A tryptophan sits among the aromatic side chains at this site on very short patch repair endonuclease, a DNA repair enzyme, here from Alphaproteobacteria. Around it lie positively charged residues and a loop bearing serine and threonine.

The target: MTDIVDKQTRSRMMAGIKGKDTKPELVLRRALHARGFRYRLHSKNVPGRPDLVFPKHHAIVFVHGCFWHRHEGCRYTTTPSTRSEFWQAKFDANVIRDAAIRDQLIETGWRVATVWECSLRKTDQLAATVEVLAAWLLSDSRQLEIGEKDIKHSE

The starting design, a 66-residue minibinder: PNWSEEDRLLLALFRENYDGAEGEEMFRVIRDFFRDDPPSELFEVVKEMAATPEGRRELRQIARAQ

Computed backbone of the complex, before any changes:
Amino acid sequence: MTDIVDKQTRSRMMAGIKGKDTKPELVLRRALHARGFRYRLHSKNVPGRPDLVFPKHHAIVFVHGCFWHRHEGCRYTTTPSTRSEFWQAKFDANVIRDAAIRDQLIETGWRVATVWECSLRKTDQLAATVEVLAAWLLSDSRQLEIGEKDIKHSE
Amino acid sequence: PNWSEEDRLLLALFRENYDGAEGEEMFRVIRDFFRDDPPSELFEVVKEMAATPEGRRELRQIARAQ
Repeated sequence: MTDIVDKQTRSRMMAGIKGKDTKPELVLRRALHARGFRYRLHSKNVPGRPDLVFPKHHAIVFVHGCFWHRHEGCRYTTTPSTRSEFWQAKFDANVIRDAAIRDQLIETGWRVATVWECSLRKTDQLAATVEVLAAWLLSDSRQLEIGEKDIKHSE
Repeated sequence: PNWSEEDRLLLALFRENYDGAEGEEMFRVIRDFFRDDPPSELFEVVKEMAATPEGRRELRQIARAQ
């Protein structure tokens, strides 16, 4: 049991995670940076430790995994049958926490976008999401929510 | 870095039940979730899920949904 994964193998995996993690958030923020947008990561000065803070646009962008943050009506928002009471309690806490943080940010004057990871899975989806998000950043609109269903209509 | 025995077991289970990159991604997702909660409860749930074919299918589904 204790020797299933040796120390050398674990160390290599951790190094790979650190140097190679291609999170949907990373791909999104790189595309925005390439378009001239500038952001701060995980600012301690902002409630909820948002994924991206764009001070110039007074905007905050959350990138939410659909499973963990419970994207309503989404095919990726599955519920495990094993230990379902544990999972449901965890999901409920996340939903309540996300809503409270979003409301607090809006009340203090921030513009808030939520990008569901289902809108970032394919290259054409990512490109469309970047277009919508870039346009929103340049607008006066206070809120945005993008899932895979929203980008097929082009905003 | 000081990996816990729980981390080693979790990683080994993911490698045995998922292809390379998916297993590593699932481990990162679960580890990041531990940031705000005691690791033992989530780890115990993941171990229980990994012990059965149905639970392993659910873990793979979670990893792919990420």

That tryptophan is the target's Trp87, and the binder's Val45, Met49 and Ile62 all begin against it. Nothing here is measured in a lab: the structures are predicted, and each outcome reflects a model's assessment of the interface. Every round modifies the running best and is compared with it.

## Round 1: M49Q

M49Q, in the binder's third helix, brings a predicted gain. Methionine rests against the target's Thr82 and Trp87, while glutamine touches Thr82 and Arg83 and hydrogen bonds to Trp87. That bond may help, though the pose shifts and other contacts change too. Gln49 is carried forward.

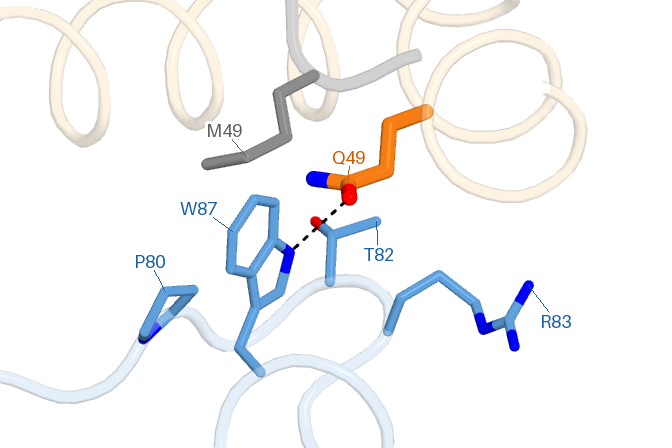
M49Q, with the old side chain in gray, the new one in orange, and target Pro80, Thr82, Arg83 and Trp87 in blue. Only one of the repeated predictions is pictured each time, with dashes for its possible hydrogen bonds; the text follows the consensus of the predictions, so the two can differ.

## Round 2: A65V

A65V, in the binder's tail, scores far below the running best. Both residues touch target Phe67, but alanine's backbone hydrogen bond to target Trp68 disappears as the pose shifts. Branched valine may be too bulky for that arrangement.

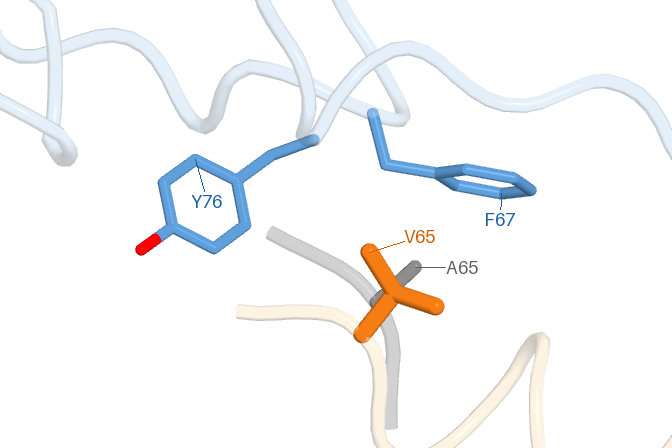
A65V near target Phe67 and Tyr76, with the old binder laid onto the new pose.

## Round 3: F33T, F34W, E48D

Together, F33T, F34W and E48D underperform badly in silico. The two phenylalanines, in the second helix, had covered target aromatics including Trp68, Phe86 and Trp87, while Glu48 paired with target Arg83. The variant cannot be placed reliably, so its contacts are unknown, and no single change can be blamed.

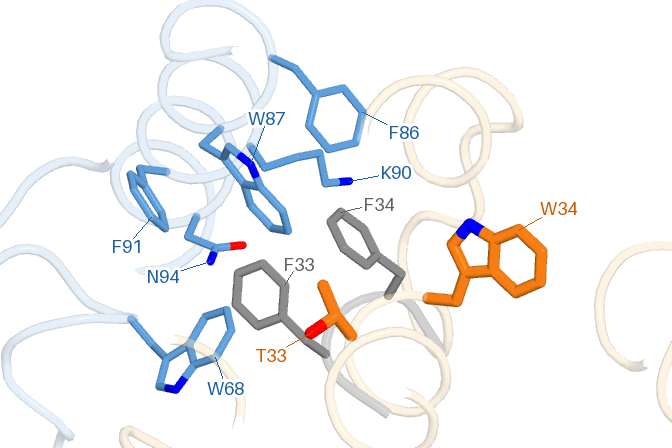
F33T and F34W overlaid on the earlier pose, near target Trp68, Phe86, Trp87 and Phe91.

## Round 4: V45M

Predicted affinity decreases sharply with V45M. Valine, in the third helix, nestles against target Arg83 and Phe86. Methionine is also hydrophobic but longer, and may not fit, although there is no dependable pose to confirm this.

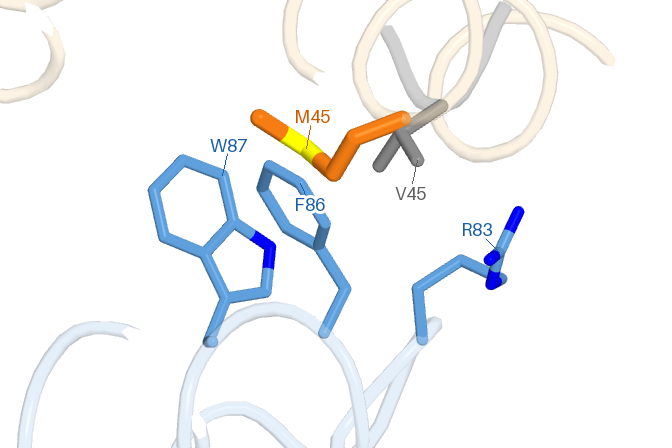
V45M overlaid on the earlier pose beside target Arg83, Phe86 and Trp87.

## Round 5: I62L

I62L, in the fourth helix, is predicted to bind worse. Leucine keeps isoleucine's contacts with target Phe67, Trp68 and Trp87 but loses Pro80, and new contacts elsewhere in the shifted pose do not compensate. The two side chains are isomers, so shape seems to matter here.

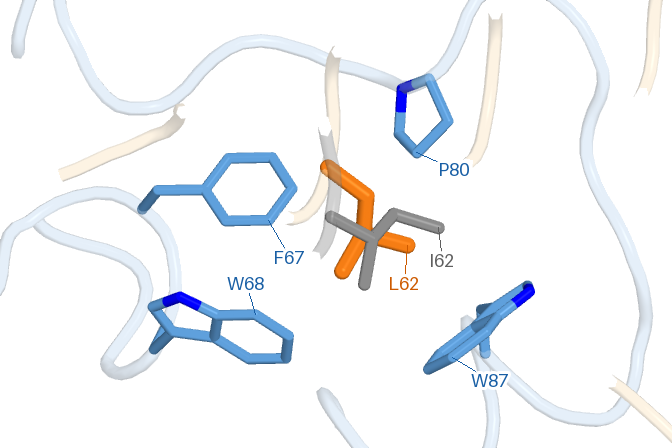
I62L among target Phe67, Trp68, Pro80 and Trp87.

## Round 6: D37H, L42Y, E58L

D37H, L42Y and E58L produce a large predicted loss. In the running best, Asp37 forms a salt bridge with target Lys90, Leu42 touches target Phe86, and Glu58 hydrogen bonds to target Ser81 and Thr82. A leucine side chain cannot make those hydrogen bonds, but with three changes and an uncertain pose, the cause stays open.

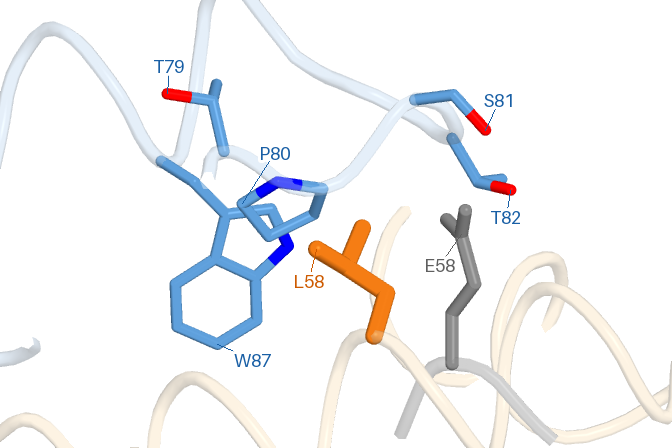
E58L overlaid on the earlier pose near target Pro80, Ser81 and Thr82.

## Round 7: F34Q, E48T, Q66F

The combination of F34Q, E48T and Q66F scores far lower. It removes a ring from target Phe86 and Trp87, takes away a charged partner of target Arg83, and enlarges a terminal residue that only grazed the target. No trustworthy pose emerges to separate these effects.

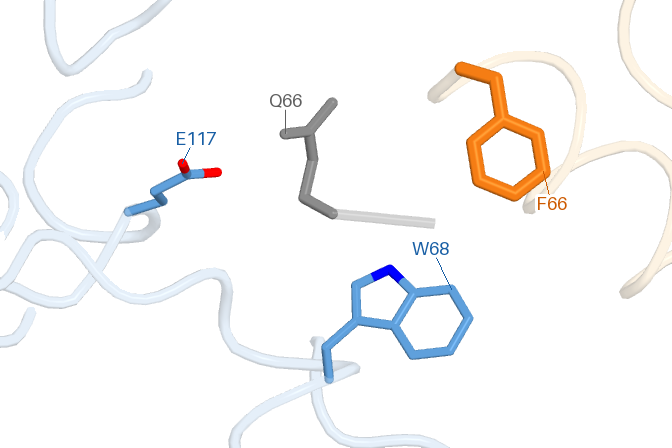
Q66F overlaid on the earlier pose beside target Trp68 and Glu117.

## Round 8: F34Y, E54K, L59F

With F34Y, E54K and L59F, the design is predicted to bind much worse. Binder Glu54 and Leu59 only brushed the target, whereas Phe34 lay against its Phe86, Trp87 and Lys90. The added hydroxyl, reversed charge or extra bulk could each be responsible, as the new placement is unresolved.

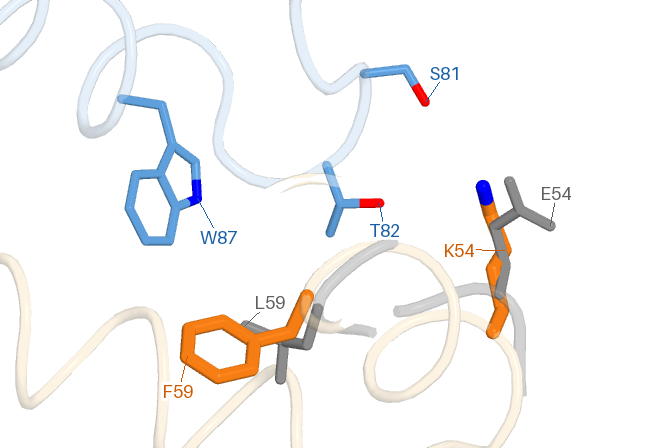
E54K and L59F overlaid on the earlier pose near target Ser81, Thr82 and Trp87.

## Round 9: F33H

F33H outperforms the running best in silico by a wide margin. Phenylalanine touched target Trp68, Phe91 and Asn94. Histidine stays against Trp68 and adds a hydrogen bond to it, while its backbone bonds to target Lys90. The shifted pose also brings binder Phe34 onto Trp68. A ring that can both pack and hydrogen bond appears to suit this spot, and His33 is kept.

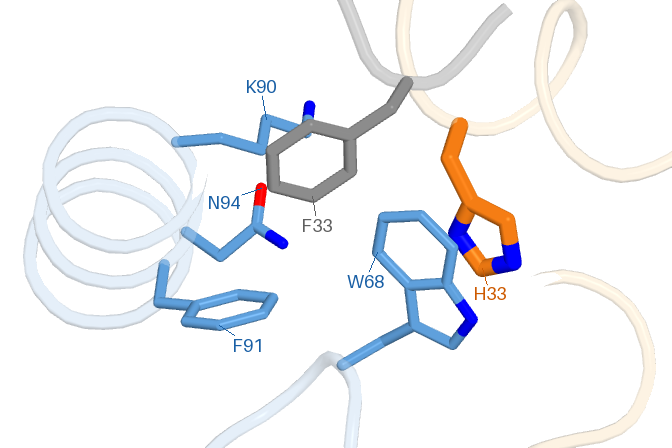
F33H with target Trp68, Lys90, Phe91 and Asn94.

## Round 10: F34L

F34L gives a predicted loss. Leucine still reaches target Phe86, Trp87 and Lys90 but not Trp68, and binder His33 loses its backbone bond to Lys90. The broader phenyl ring probably spans this aromatic patch better.

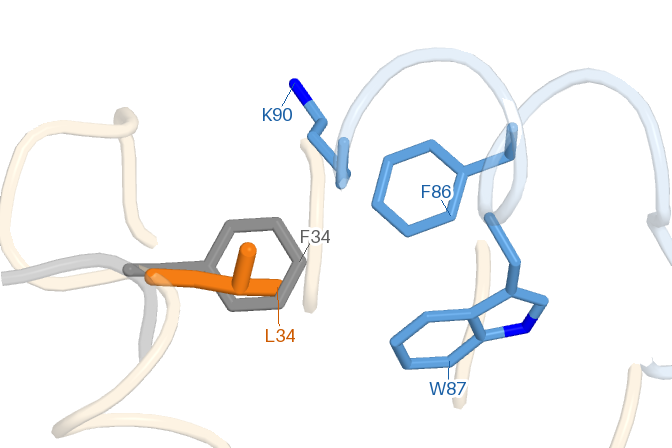
F34L near target Phe86, Trp87 and Lys90, with the old binder laid onto the new pose.

## Round 11: L11R, V29S, Q49M

Predicted affinity increases with L11R, V29S and Q49M, and all three are carried forward. Binder positions 11 and 29, in the first and second helices, make no lasting target contact before or after. The restored Met49 packs against target Trp87 instead of hydrogen bonding to it, and in the shifted pose binder Gln66 bonds to target Trp68, backbone to backbone. Although this undoes round 1, the accompanying changes prevent crediting methionine itself.

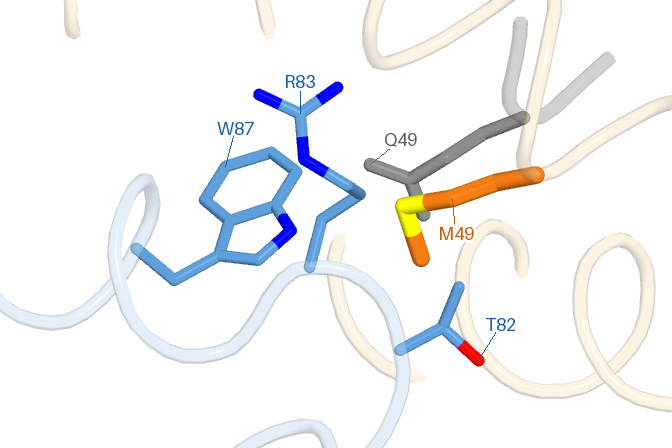
Q49M beside target Thr82, Arg83 and Trp87.

## Round 12: S29V

S29V scores about level with the running best, so Ser29 stays. Neither residue steadily engages the target, and a new salt bridge between binder Asp37 and target Arg97 brings no clear benefit. This suggests that V29S contributed little to the previous round.

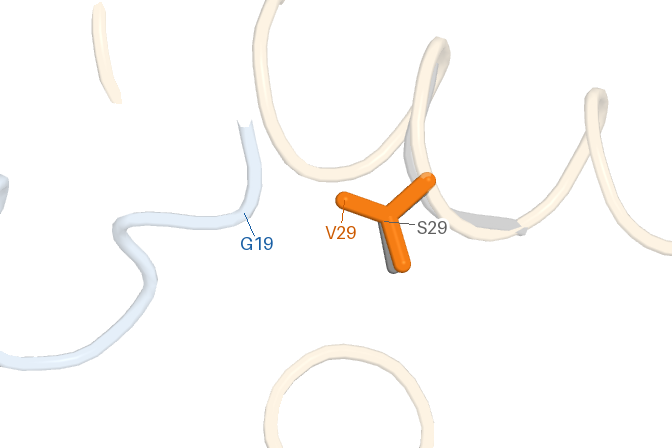
S29V and target Gly19, with the old binder laid onto the new pose.

## Round 13: F34Y, R35A, V45K

F34Y, R35A and V45K underperform heavily in silico, leaving no credible pose. Removing binder Arg35 should ease repulsion from target Arg49. The other changes, however, bring a hydroxyl and a positive charge to positions that packed against target Phe86 and Trp87, which may outweigh any relief.

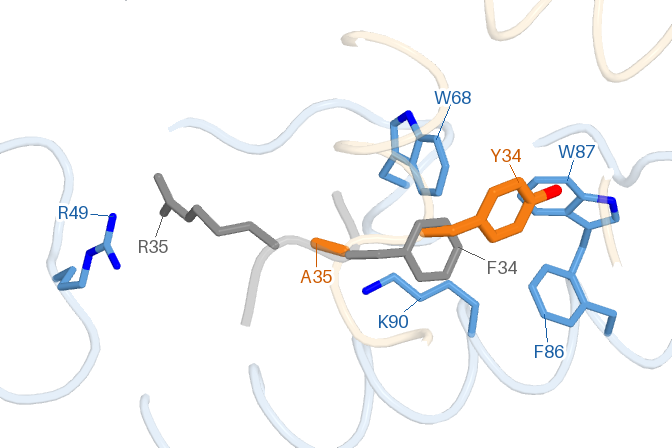
F34Y and R35A overlaid on the earlier pose near target Arg49, Trp68, Phe86 and Trp87.

## Round 14: R35D, V45L, E58L

A steep predicted loss follows R35D, V45L and E58L. Asp35 ends the repulsion from target Arg49 without finding a steady partner, and Leu45 keeps valine's neighbors. Leu58 merely skims target Ser81 and Thr82, forfeiting glutamate's hydrogen bonds, while binder Met49 slips off Thr82 and Trp87. Releasing that loop is a plausible cause, though not an isolated one.

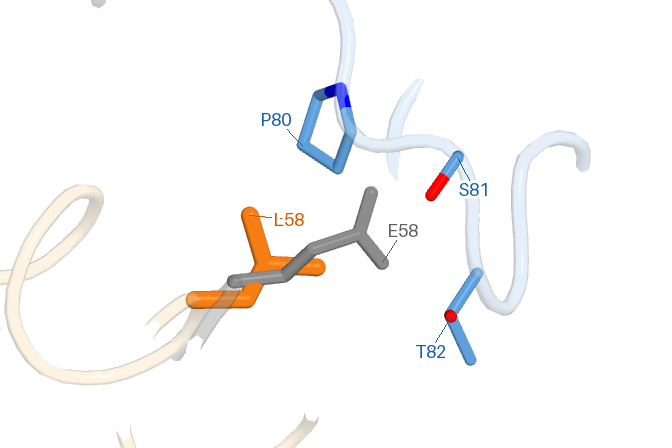
E58L beside target Pro80, Ser81 and Thr82.

## Round 15: E41K, I62A, Q66M

The variant with E41K, I62A and Q66M scores far below the running best and has no reliable placement. Lysine puts a positive charge where Glu41 paired with target Arg83, and alanine removes most of the side chain that met target Phe67, Trp68, Pro80 and Trp87. Either could hurt, as could replacing Gln66 beside target Glu117.

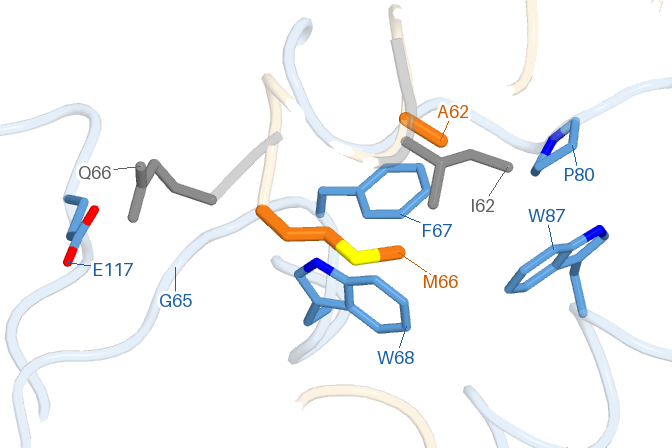
Q66M and I62A overlaid on the earlier pose near target Phe67, Trp68, Trp87 and Glu117.

## Round 16: F34L, E58D, I62E

Predicted affinity decreases greatly with F34L, E58D and I62E. F34L was already unfavorable alone. Aspartate has less reach toward target Ser81 and Thr82, and Glu62 brings charge to a position surrounded by hydrophobic target residues. Both may add to the loss, but the pose is too uncertain to tell.

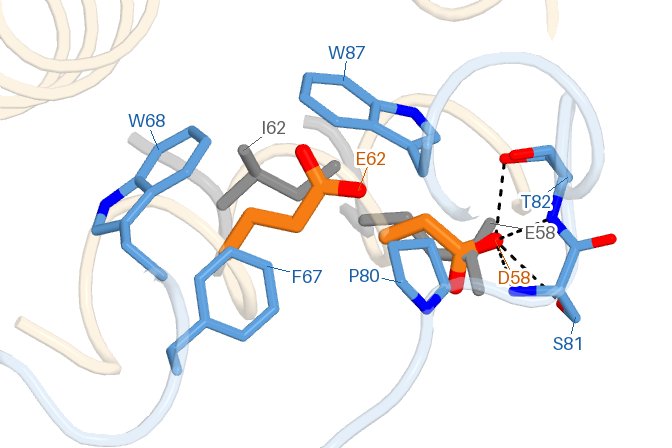
E58D and I62E with target Phe67, Trp68, Pro80, Ser81, Thr82 and Trp87.

## Round 17: D37S

D37S, in the loop after the second helix, is predicted to bind far worse. Aspartate only just reaches target Arg97, while serine hydrogen bonds to target Lys90 in a different pose. These contacts do not explain the loss. Perhaps the negative charge helps orient the binder over this basic patch.

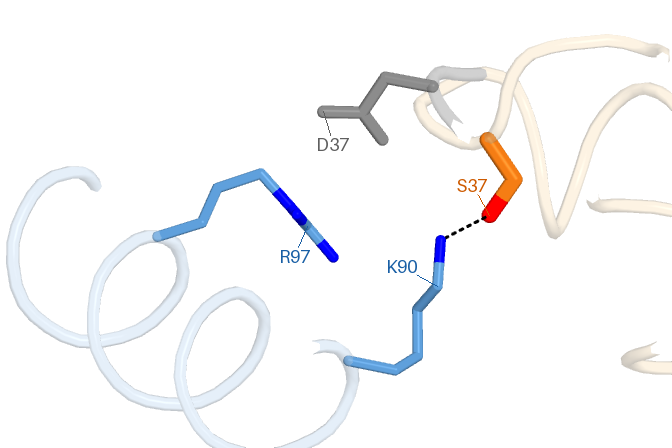
D37S near target Lys90 and Arg97.

## Round 18: H33Y

H33Y scores below the running best. Tyrosine retains the packing against target Trp68 and the backbone bond to target Lys90, but lacks the hydrogen bond to Trp68. Phenylalanine lacked it too, which points to that bond as part of histidine's advantage.

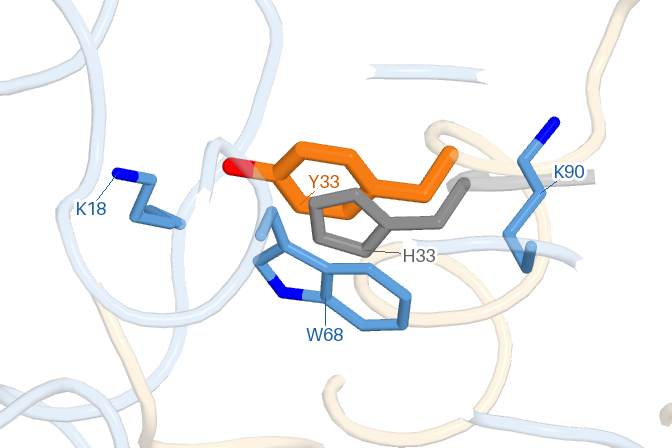
H33Y with target Lys18, Trp68 and Lys90.

## What the predictions favor

The overall best design comes from round 11. It differs from the start by L11R, V29S and F33H, scores far above it, and has a confidently predicted interface.

Its sequence: PNWSEEDRLLRALFRENYDGAEGEEMFRSIRDHFRDDPPSELFEVVKEMAATPEGRRELRQIARAQ

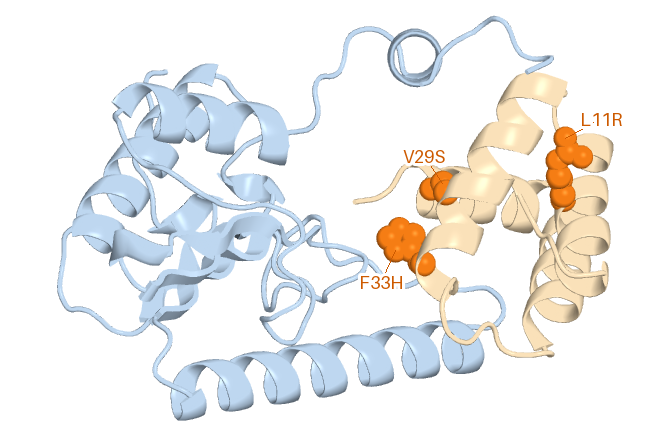
The whole final complex, with the target in pale blue, the binder in pale orange and side chains that differ from the start as orange spheres.

The predictions favor a close fit to the target's aromatic patch of Phe67, Trp68, Phe86 and Trp87. On the binder, that means a hydrogen-bonding histidine at 33, a phenyl ring at 34, a compact valine at 45 and isoleucine at 62. Leu42 adds packing, and position 49 can meet Trp87 through either methionine or glutamine.

Around that core, the favored design presents acidic side chains: Glu58 to the backbone and hydroxyls of target Ser81 and Thr82, Glu41 and Glu48 to target Arg83, and Asp37 near target Arg97. The case for the glutamates is less direct, since they change only alongside other residues.

The changes to avoid, by these predictions, are extra bulk at binder positions 45 and 65, loss of the charge at 37, and even mild-looking swaps in the core, such as tyrosine at 33 or leucine at 34 or 62.